User: What surface of the target does this nanobody cover? The target is the invertebrate-type lysozyme of Ruditapes philippinarum.

Target: FAPGMVSQKCLLCMCKLESGGCKPIGCRMDVGSLSCGYFQIKQPYWIDCGKPGKDWKSCSNDINCSSKCVQQYMKRYATHYRCPLNCEGFAREHNGGPNGCHSSRTLKYWELLQKIPGCKGVKFS

Starting binder: EVQLVESGGGVVQPGGSLRLSCAASGFTFSDASMYWYRQAAGIERELIASILWFGVTDYVKSVKGRFTISRDNSENTMYLQMNSLRAEDTGLYYCAKPKGHTHRLLELPPEEFTYWGQGTLVTVSS

Backbone model:
């Protein structure tokens, strides 16, 4: 994965949860809009992370481009919203959008992430 | 082709138990999240229980503590153990599989993105 604020282990666990084992699964309908690729990225998220790669869908299905997008998104929004700079803060921000790390709605996502095989210790990354 | 076949429905008295089965084929069962729905007469189908591909489960309030969802990946089969049955549990019970990957427990995609079984009837009466 791309280097940045989010640890390689945290990115792997997010990738496994979002795409059912860290796979380029294409797009699916999620809450009225498409989510695509390894990290199930929506188009506004890709725009907000600086539009890396050729386009939203191709970037979302590329492991290096999509992980770079996650890193840039967290640099923009996790710091701005004063998220904890750890895997919990980043995962909840990914799930809930710009202020997701403080929303009670993202706690279930964080619980699920830690139940992915091999991800129990991910909170300290 | 995806096929989902429910069985195990029947007539039971209040307080009784039933075990429903959903036999699945046409996809890699161990990669799929699976769901139980039910439909009472004159009402929309409602989600009641979920099980993710890695085994995490969740339930709606009305069945939590009474129903247990489980899966046997070697048999390509999902189960619903229903205990302490009530008259309001009467309805047609469906298994469901989303067309794509999901980690959602109690928030599902629209019906056009879901495969359904034919249903099995559960009647709880004195």
């Amino acid at each position: 994965f791309a280097p940045g604020m989010v640890s390689q282990k945290c990115l792997l666990c997010m990738c496994k949860l979002e795409s059912g084992g860290c796979k380029p699964i294409g797009c699916r309908m999620d809450v009225g809009s498409l989510s695509c690729g390894y990290f199930q990225i929506k188009q506004p998220y890709w725009i907000d992370c600086g539009k890396p790669g050729k386009d939203w869908k191709s970037c979302s299905n590329d492991i290096n481009c999509s992980s770079k997008c996650v890193q840039q998104y967290m640099k923009r929004y996790a710091t701005h919203y004063r998220c904890p700079l750890n895997c919990e803060g980043f995962a909840r921000e990914h799930n809930g959008g710009p202020n997701g790390c403080h929303s009670s709605r993202t706690l279930k996502y964080w619980e699920l992430l830690q139940k992915i095989p091999g991800c129990k210790g991910v909170k300290f990354s | 082709e995806v096929q989902l076949v429910e069985s195990g429905g029947g007539v039971v008295q209040p307080g009784g138990s039933l075990r429903l089965s959903c036999a699945a084929s046409g996809f890699t069962f161990s990669d799929a999240s699976m769901y139980w729905y039910r439909q009472a007469a004159g009402i929309e189908r409602e989600l009641i229980a979920s099980i993710l591909w890695f085994g995490v489960t969740d339930y709606v309030k009305s069945v939590k503590g009474r129903f247990t969802i489980s899966r046997d990946n070697s048999e390509n089969t999902m189960y619903l153990q229903m205990n302490s049955l009530r008259a309001e549990d009467t309805g047609l019970y469906y298994c469901a599989k989303p067309k794509g990957h999901t980690h959602r427990l109690l928030e599902l995609p629209p019906e056009e993105f879901t495969y359904w079984g034919q249903g099995t009837l559960v009647t709880v009466s004195s």

Expert: It covers neighbouring helices, adjoining loops and part of a strand. The binder's CDR2 and CDR3 loops meet a hydrophobic patch around target Leu17 and Leu112, and CDR3 extends to target Arg28 and Asp30. Numbering is sequential along each chain, not by an antibody scheme. All structures and outcomes here are computed, and none is measured.

User: Explain what F54W/L105W does to binding.

Expert: It is predicted to impair binding severely. Binder Phe54 rests against target Leu17, Lys115, Ile116 and Pro117, and binder Leu105 against target Leu112. With both tryptophans, no reliable pose emerges. Crowding is plausible, though either swap could be responsible. The starting design remains the parent, meaning the best so far.

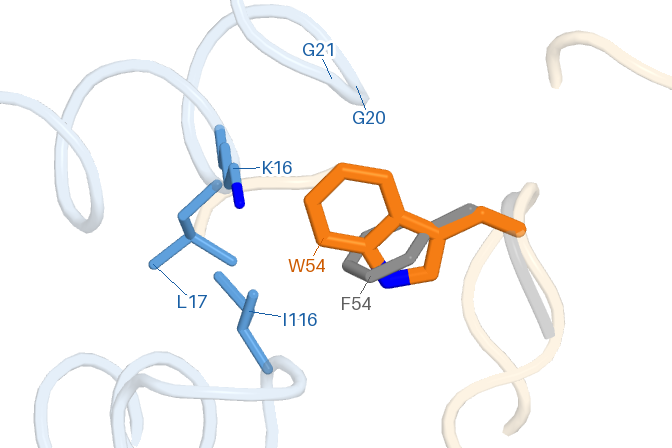
F54W near target Leu17 and Ile116, with the old binder overlaid on the new pose, the old side chain gray, the new orange and target residues blue. Here and below, any dashes link polar atoms that lie close in one sampled model; a bond that most other predictions lack is treated as absent in the text.

User: Sort T102K/R104N into stronger binder, weaker binder or no change.

Expert: A much weaker binder, by prediction. Binder Thr102 has no steady contact, but Arg104 forms a salt bridge with target Asp30, which neutral asparagine cannot replace. That may be why the variant finds no dependable placement, although the new lysine could also contribute.

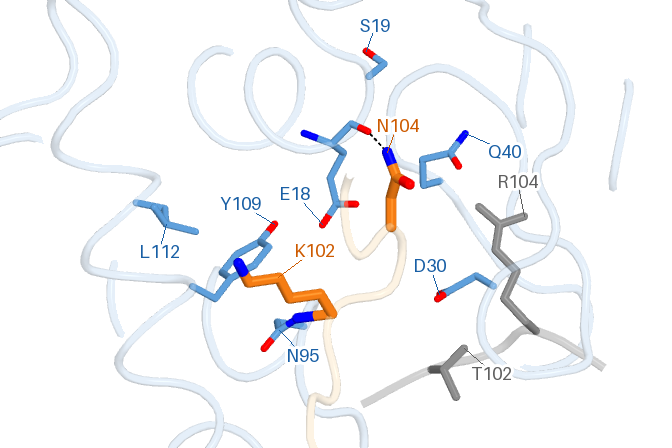
T102K/R104N near target Glu18 and Asp30, with the old binder overlaid on the new pose.

User: What happens when the binder carries H101Y?

Expert: Predicted binding stays about level, so the parent stands. Binder His101 hydrogen-bonds to the backbone of target Leu17, Glu18 and Gly20. Tyrosine keeps the Leu17 bond and lies along target Leu17 to Gly20, so broader packing may offset the lost bonds.

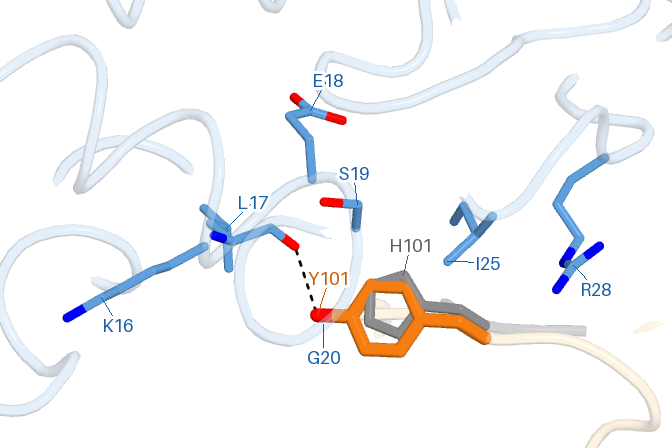
H101Y beside target Leu17 to Gly20, Ile25 and Arg28.

User: What's the effect of H101Y/P109V?

Expert: Negative, probably, in the prediction. Binder Tyr101 again bonds to target Leu17, while position 109 has no steady contact before or after. Since H101Y alone is neutral, suspicion falls on losing the proline, which may stiffen CDR3.

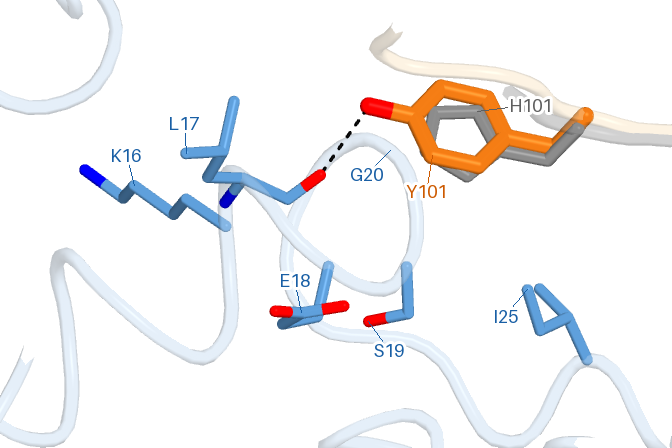
H101Y beside target Leu17, Ser19 and Ile25.

User: Report the expected outcome of E107D relative to the parent.

Expert: Improved, and this becomes the parent. Neither glutamate nor aspartate at binder position 107 touches the target steadily, so the contacts don't explain the predicted gain.

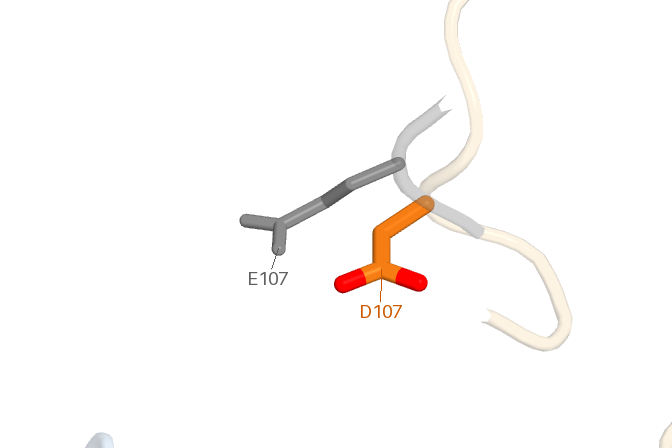
E107D, with no target residue close enough to draw.

User: Does H103T favour binding or disfavour it?

Expert: It strongly disfavours predicted binding. Binder His103 sits against target Leu17 and Tyr109, and with threonine the complex has no trustworthy pose. A short, branched side chain presumably cannot fill the ring's space.

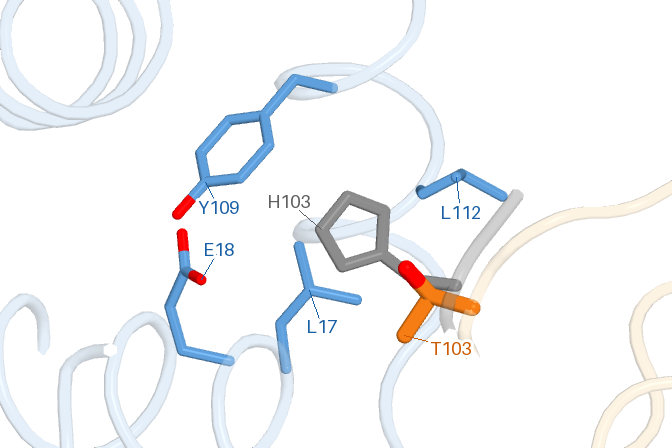
H103T near target Leu17, Glu18 and Tyr109.

User: Explain what T102S/H103K/D107E/P110D does.

Expert: It greatly impairs modelled binding, leaving the pose uncertain. Of these binder positions, only 103 has steady contacts in the parent. Losing its ring may matter, but this round also undoes Asp107 and removes a proline, so the cause isn't isolated.

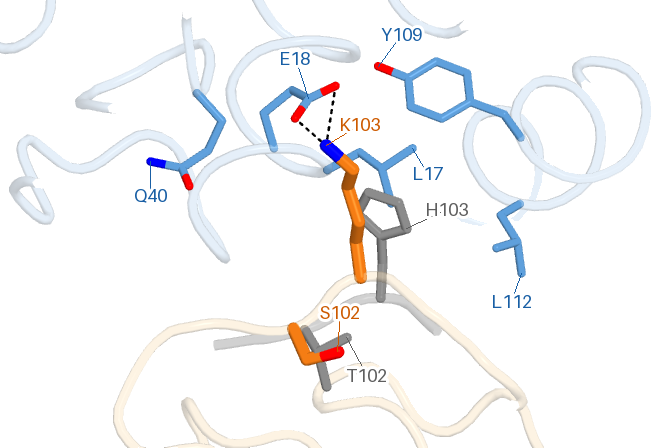
H103K and T102S near target Leu17, Glu18 and Tyr109.

User: Which bin does W53F belong in: stronger, weaker or unchanged?

Expert: Far weaker, as computed. Binder Trp53 touches target Leu17 and Gly20, whereas phenylalanine keeps Gly20 and trades Leu17 for Ile116. The smaller ring may seat CDR2 differently, but these modest shifts hardly explain so large a drop.

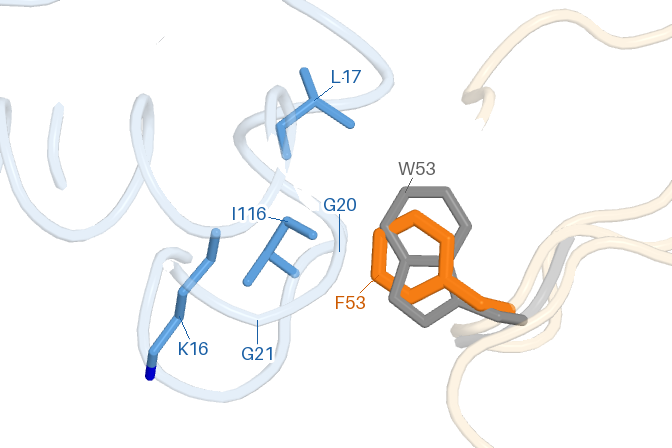
W53F near target Leu17, Gly20 and Ile116.

User: What happens with W53T/F54Q/V56Y/H103N?

Expert: Binding is expected to deteriorate sharply, and no convincing pose remains. The binder's rings at 53, 54 and 103 all meet target Leu17 in the parent, and its Val56 meets target Leu112 and Lys115. Replacing those rings with polar side chains probably strips cover from the hydrophobic patch, though no single swap can be blamed.

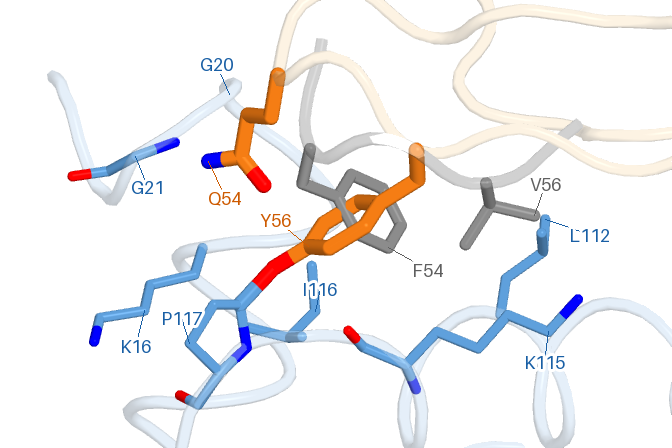
F54Q and V56Y near target Leu112, Lys115, Ile116 and Pro117.

User: What's the effect of D31E/H103Y?

Expert: Positive, by prediction, and both swaps join the parent. In CDR1, binder Glu31 keeps the salt bridge that Asp31 makes with target Lys23. Binder Tyr103, like histidine, leans on target Leu17 and Tyr109. A larger ring or a longer acid may fit better, but this round cannot separate them.

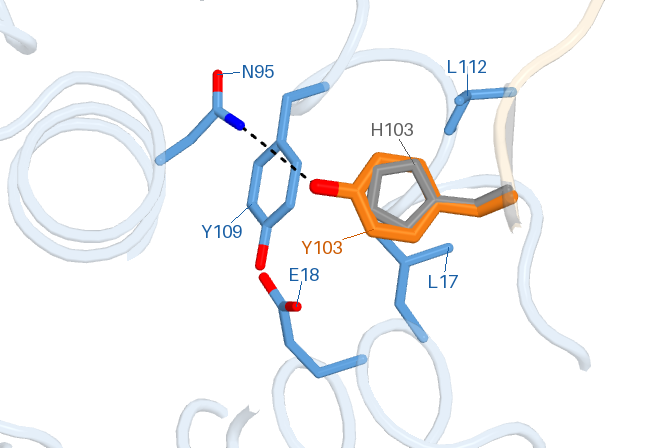
H103Y among target Leu17, Glu18, Asn95 and Tyr109.

User: Report the expected outcome of V56A/G100R/H101Y/T114G against that parent.

Expert: Slightly improved, so all are carried forward. Binder Arg100 lies against target Arg28, which glycine only grazes; arginines can stack despite their like charges. Binder Tyr101 again trades backbone bonds for packing. Binder Ala56 scarcely reaches target Leu112 and Lys115, and position 114 has no steady contact either way. The small predicted gain may be a balance of gains and losses.

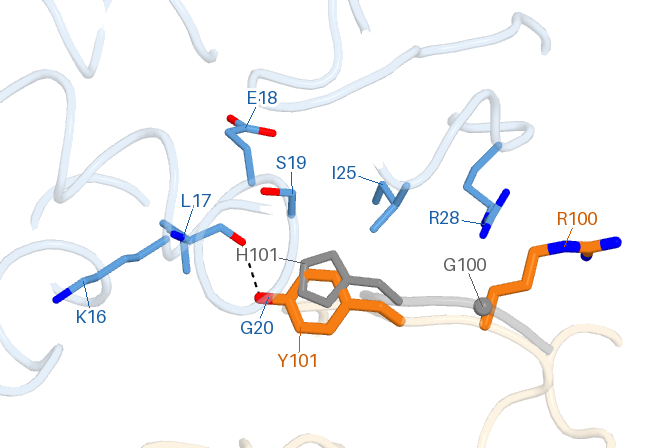
H101Y and G100R beside target Leu17 to Gly20 and Arg28.

User: Does W53T favour binding or disfavour it?

Expert: Neither, it seems from the prediction, and the parent stays. Binder Trp53 now touches target Lys16 and Gly20, while threonine makes no lasting contact. The contrast with W53F may reflect the changed parent, in which Trp53 has already left target Leu17 and could matter less.

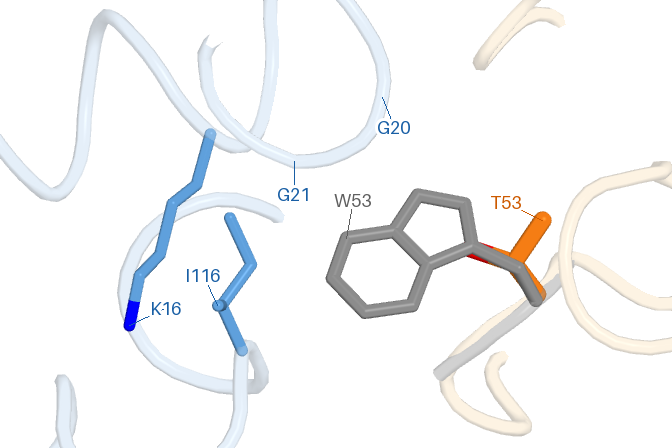
W53T near target Lys16, Gly20 and Gly21.

User: Explain what R100P/Y101H/Y103H/D107E does to binding.

Expert: It is predicted to impair binding badly, with no credible pose. The binder loses Arg100 against target Arg28, both tyrosines around target Leu17 and Glu18, and the favourable Asp107. Proline may also distort CDR3, but the contributions cannot be untangled.

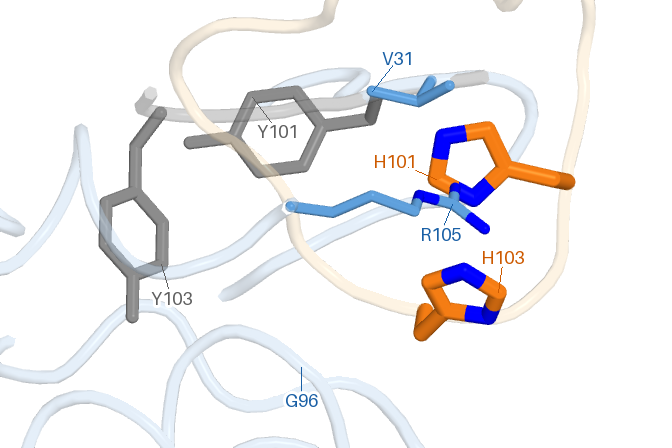
Y101H and Y103H with target Val31, Gly96 and Arg105, the old binder overlaid on the new pose.

User: Sort Y103T/P110E: stronger, weaker or no change?

Expert: Much weaker in the prediction. Binder Thr103 still reaches target Leu17 but loses tyrosine's contacts with Glu18 and Tyr109. The salt bridge from binder Arg104 to target Asp30 also disappears. This echoes H103T, although replacing binder Pro110, which has no steady contact, might also unsettle the loop.

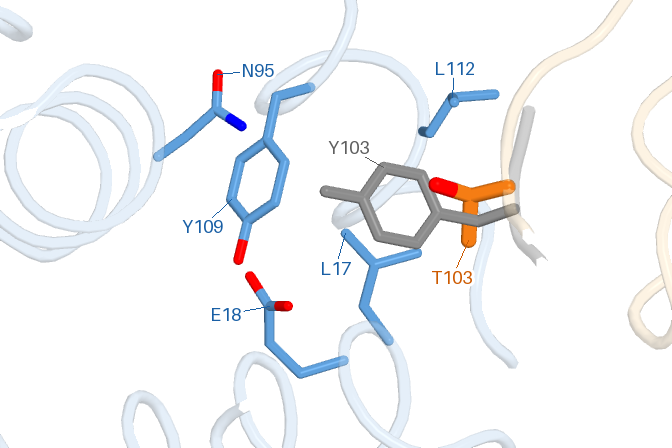
Y103T near target Leu17, Glu18 and Tyr109.

User: What happens when the binder carries R100G/Y101H?

Expert: Modelled binding deteriorates. Binder His101 regains bonds to the backbone of target Glu18 and Gly20, but Gly100 only brushes target Arg28. Histidine and tyrosine are about equal at 101 in the starting design, so losing the arginine is the likelier cause, though unproven.

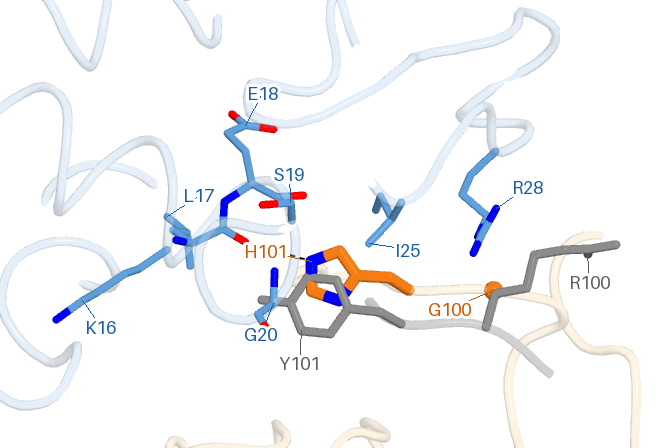
R100G/Y101H beside target Leu17 to Gly20 and Arg28.

User: And the effect of Y103H?

Expert: Negative, as predicted, so the parent stays. Binder His103 keeps contact with target Leu17, Glu18 and Tyr109, and even adds a hydrogen bond to Glu18. This lone swap suggests that tyrosine's larger surface is worth more here than that bond.

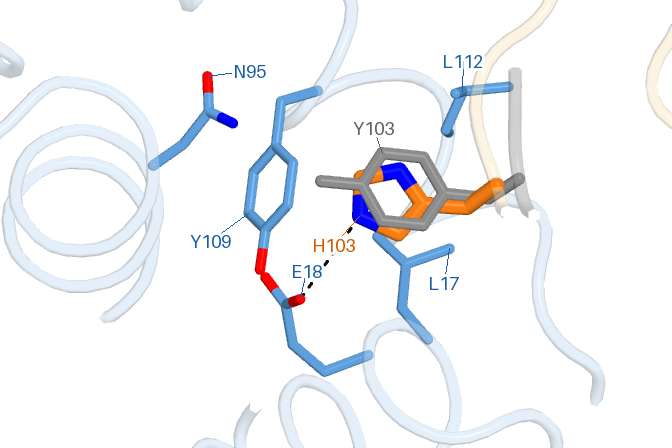
Y103H among target Leu17, Glu18, Asn95 and Tyr109.

User: Which design is best overall?

Expert: The one carrying D31E/V56A/G100R/H101Y/H103Y/E107D/T114G. It is predicted to bind far better than the start, and its interface is modelled with confidence.

Final binder: EVQLVESGGGVVQPGGSLRLSCAASGFTFSEASMYWYRQAAGIERELIASILWFGATDYVKSVKGRFTISRDNSENTMYLQMNSLRAEDTGLYYCAKPKRYTYRLLDLPPEEFGYWGQGTLVTVSS

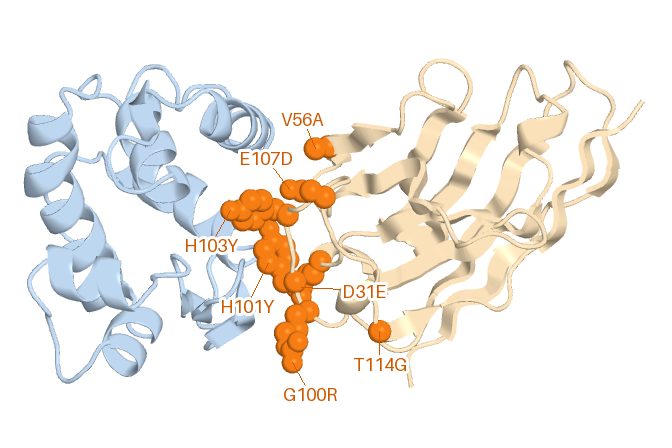
The whole final complex, with the target pale blue, the binder pale orange and side chains that differ from the start as orange spheres.

User: What does this target want from a binder?

Expert: The predictions favour aromatic rings around target Leu17. The clearest case is binder position 103, which also meets target Tyr109: tyrosine beats histidine, and threonine does far worse. Binder position 101 accepts histidine or tyrosine, each bonding to the target backbone. Binder Phe54, Leu52 and Leu105 supply hydrophobic cover for target Leu112, while the need for binder Trp53 seems to depend on the surrounding design.

Around that core, the favoured design pairs binder Glu31 with target Lys23, binder Arg104 with target Asp30, and binder Arg100 with target Arg28, although no lone swap tests these. Aspartate is preferred to glutamate at binder position 107, even without a steady contact.

Above all, the predictions argue against losing the ring at 103. On the evidence of combined swaps only, they also discourage tryptophans at both 54 and 105, removing Arg104, and replacing the CDR3 prolines. An extra hydrogen bond is no guarantee of better predicted binding when it comes with a smaller ring.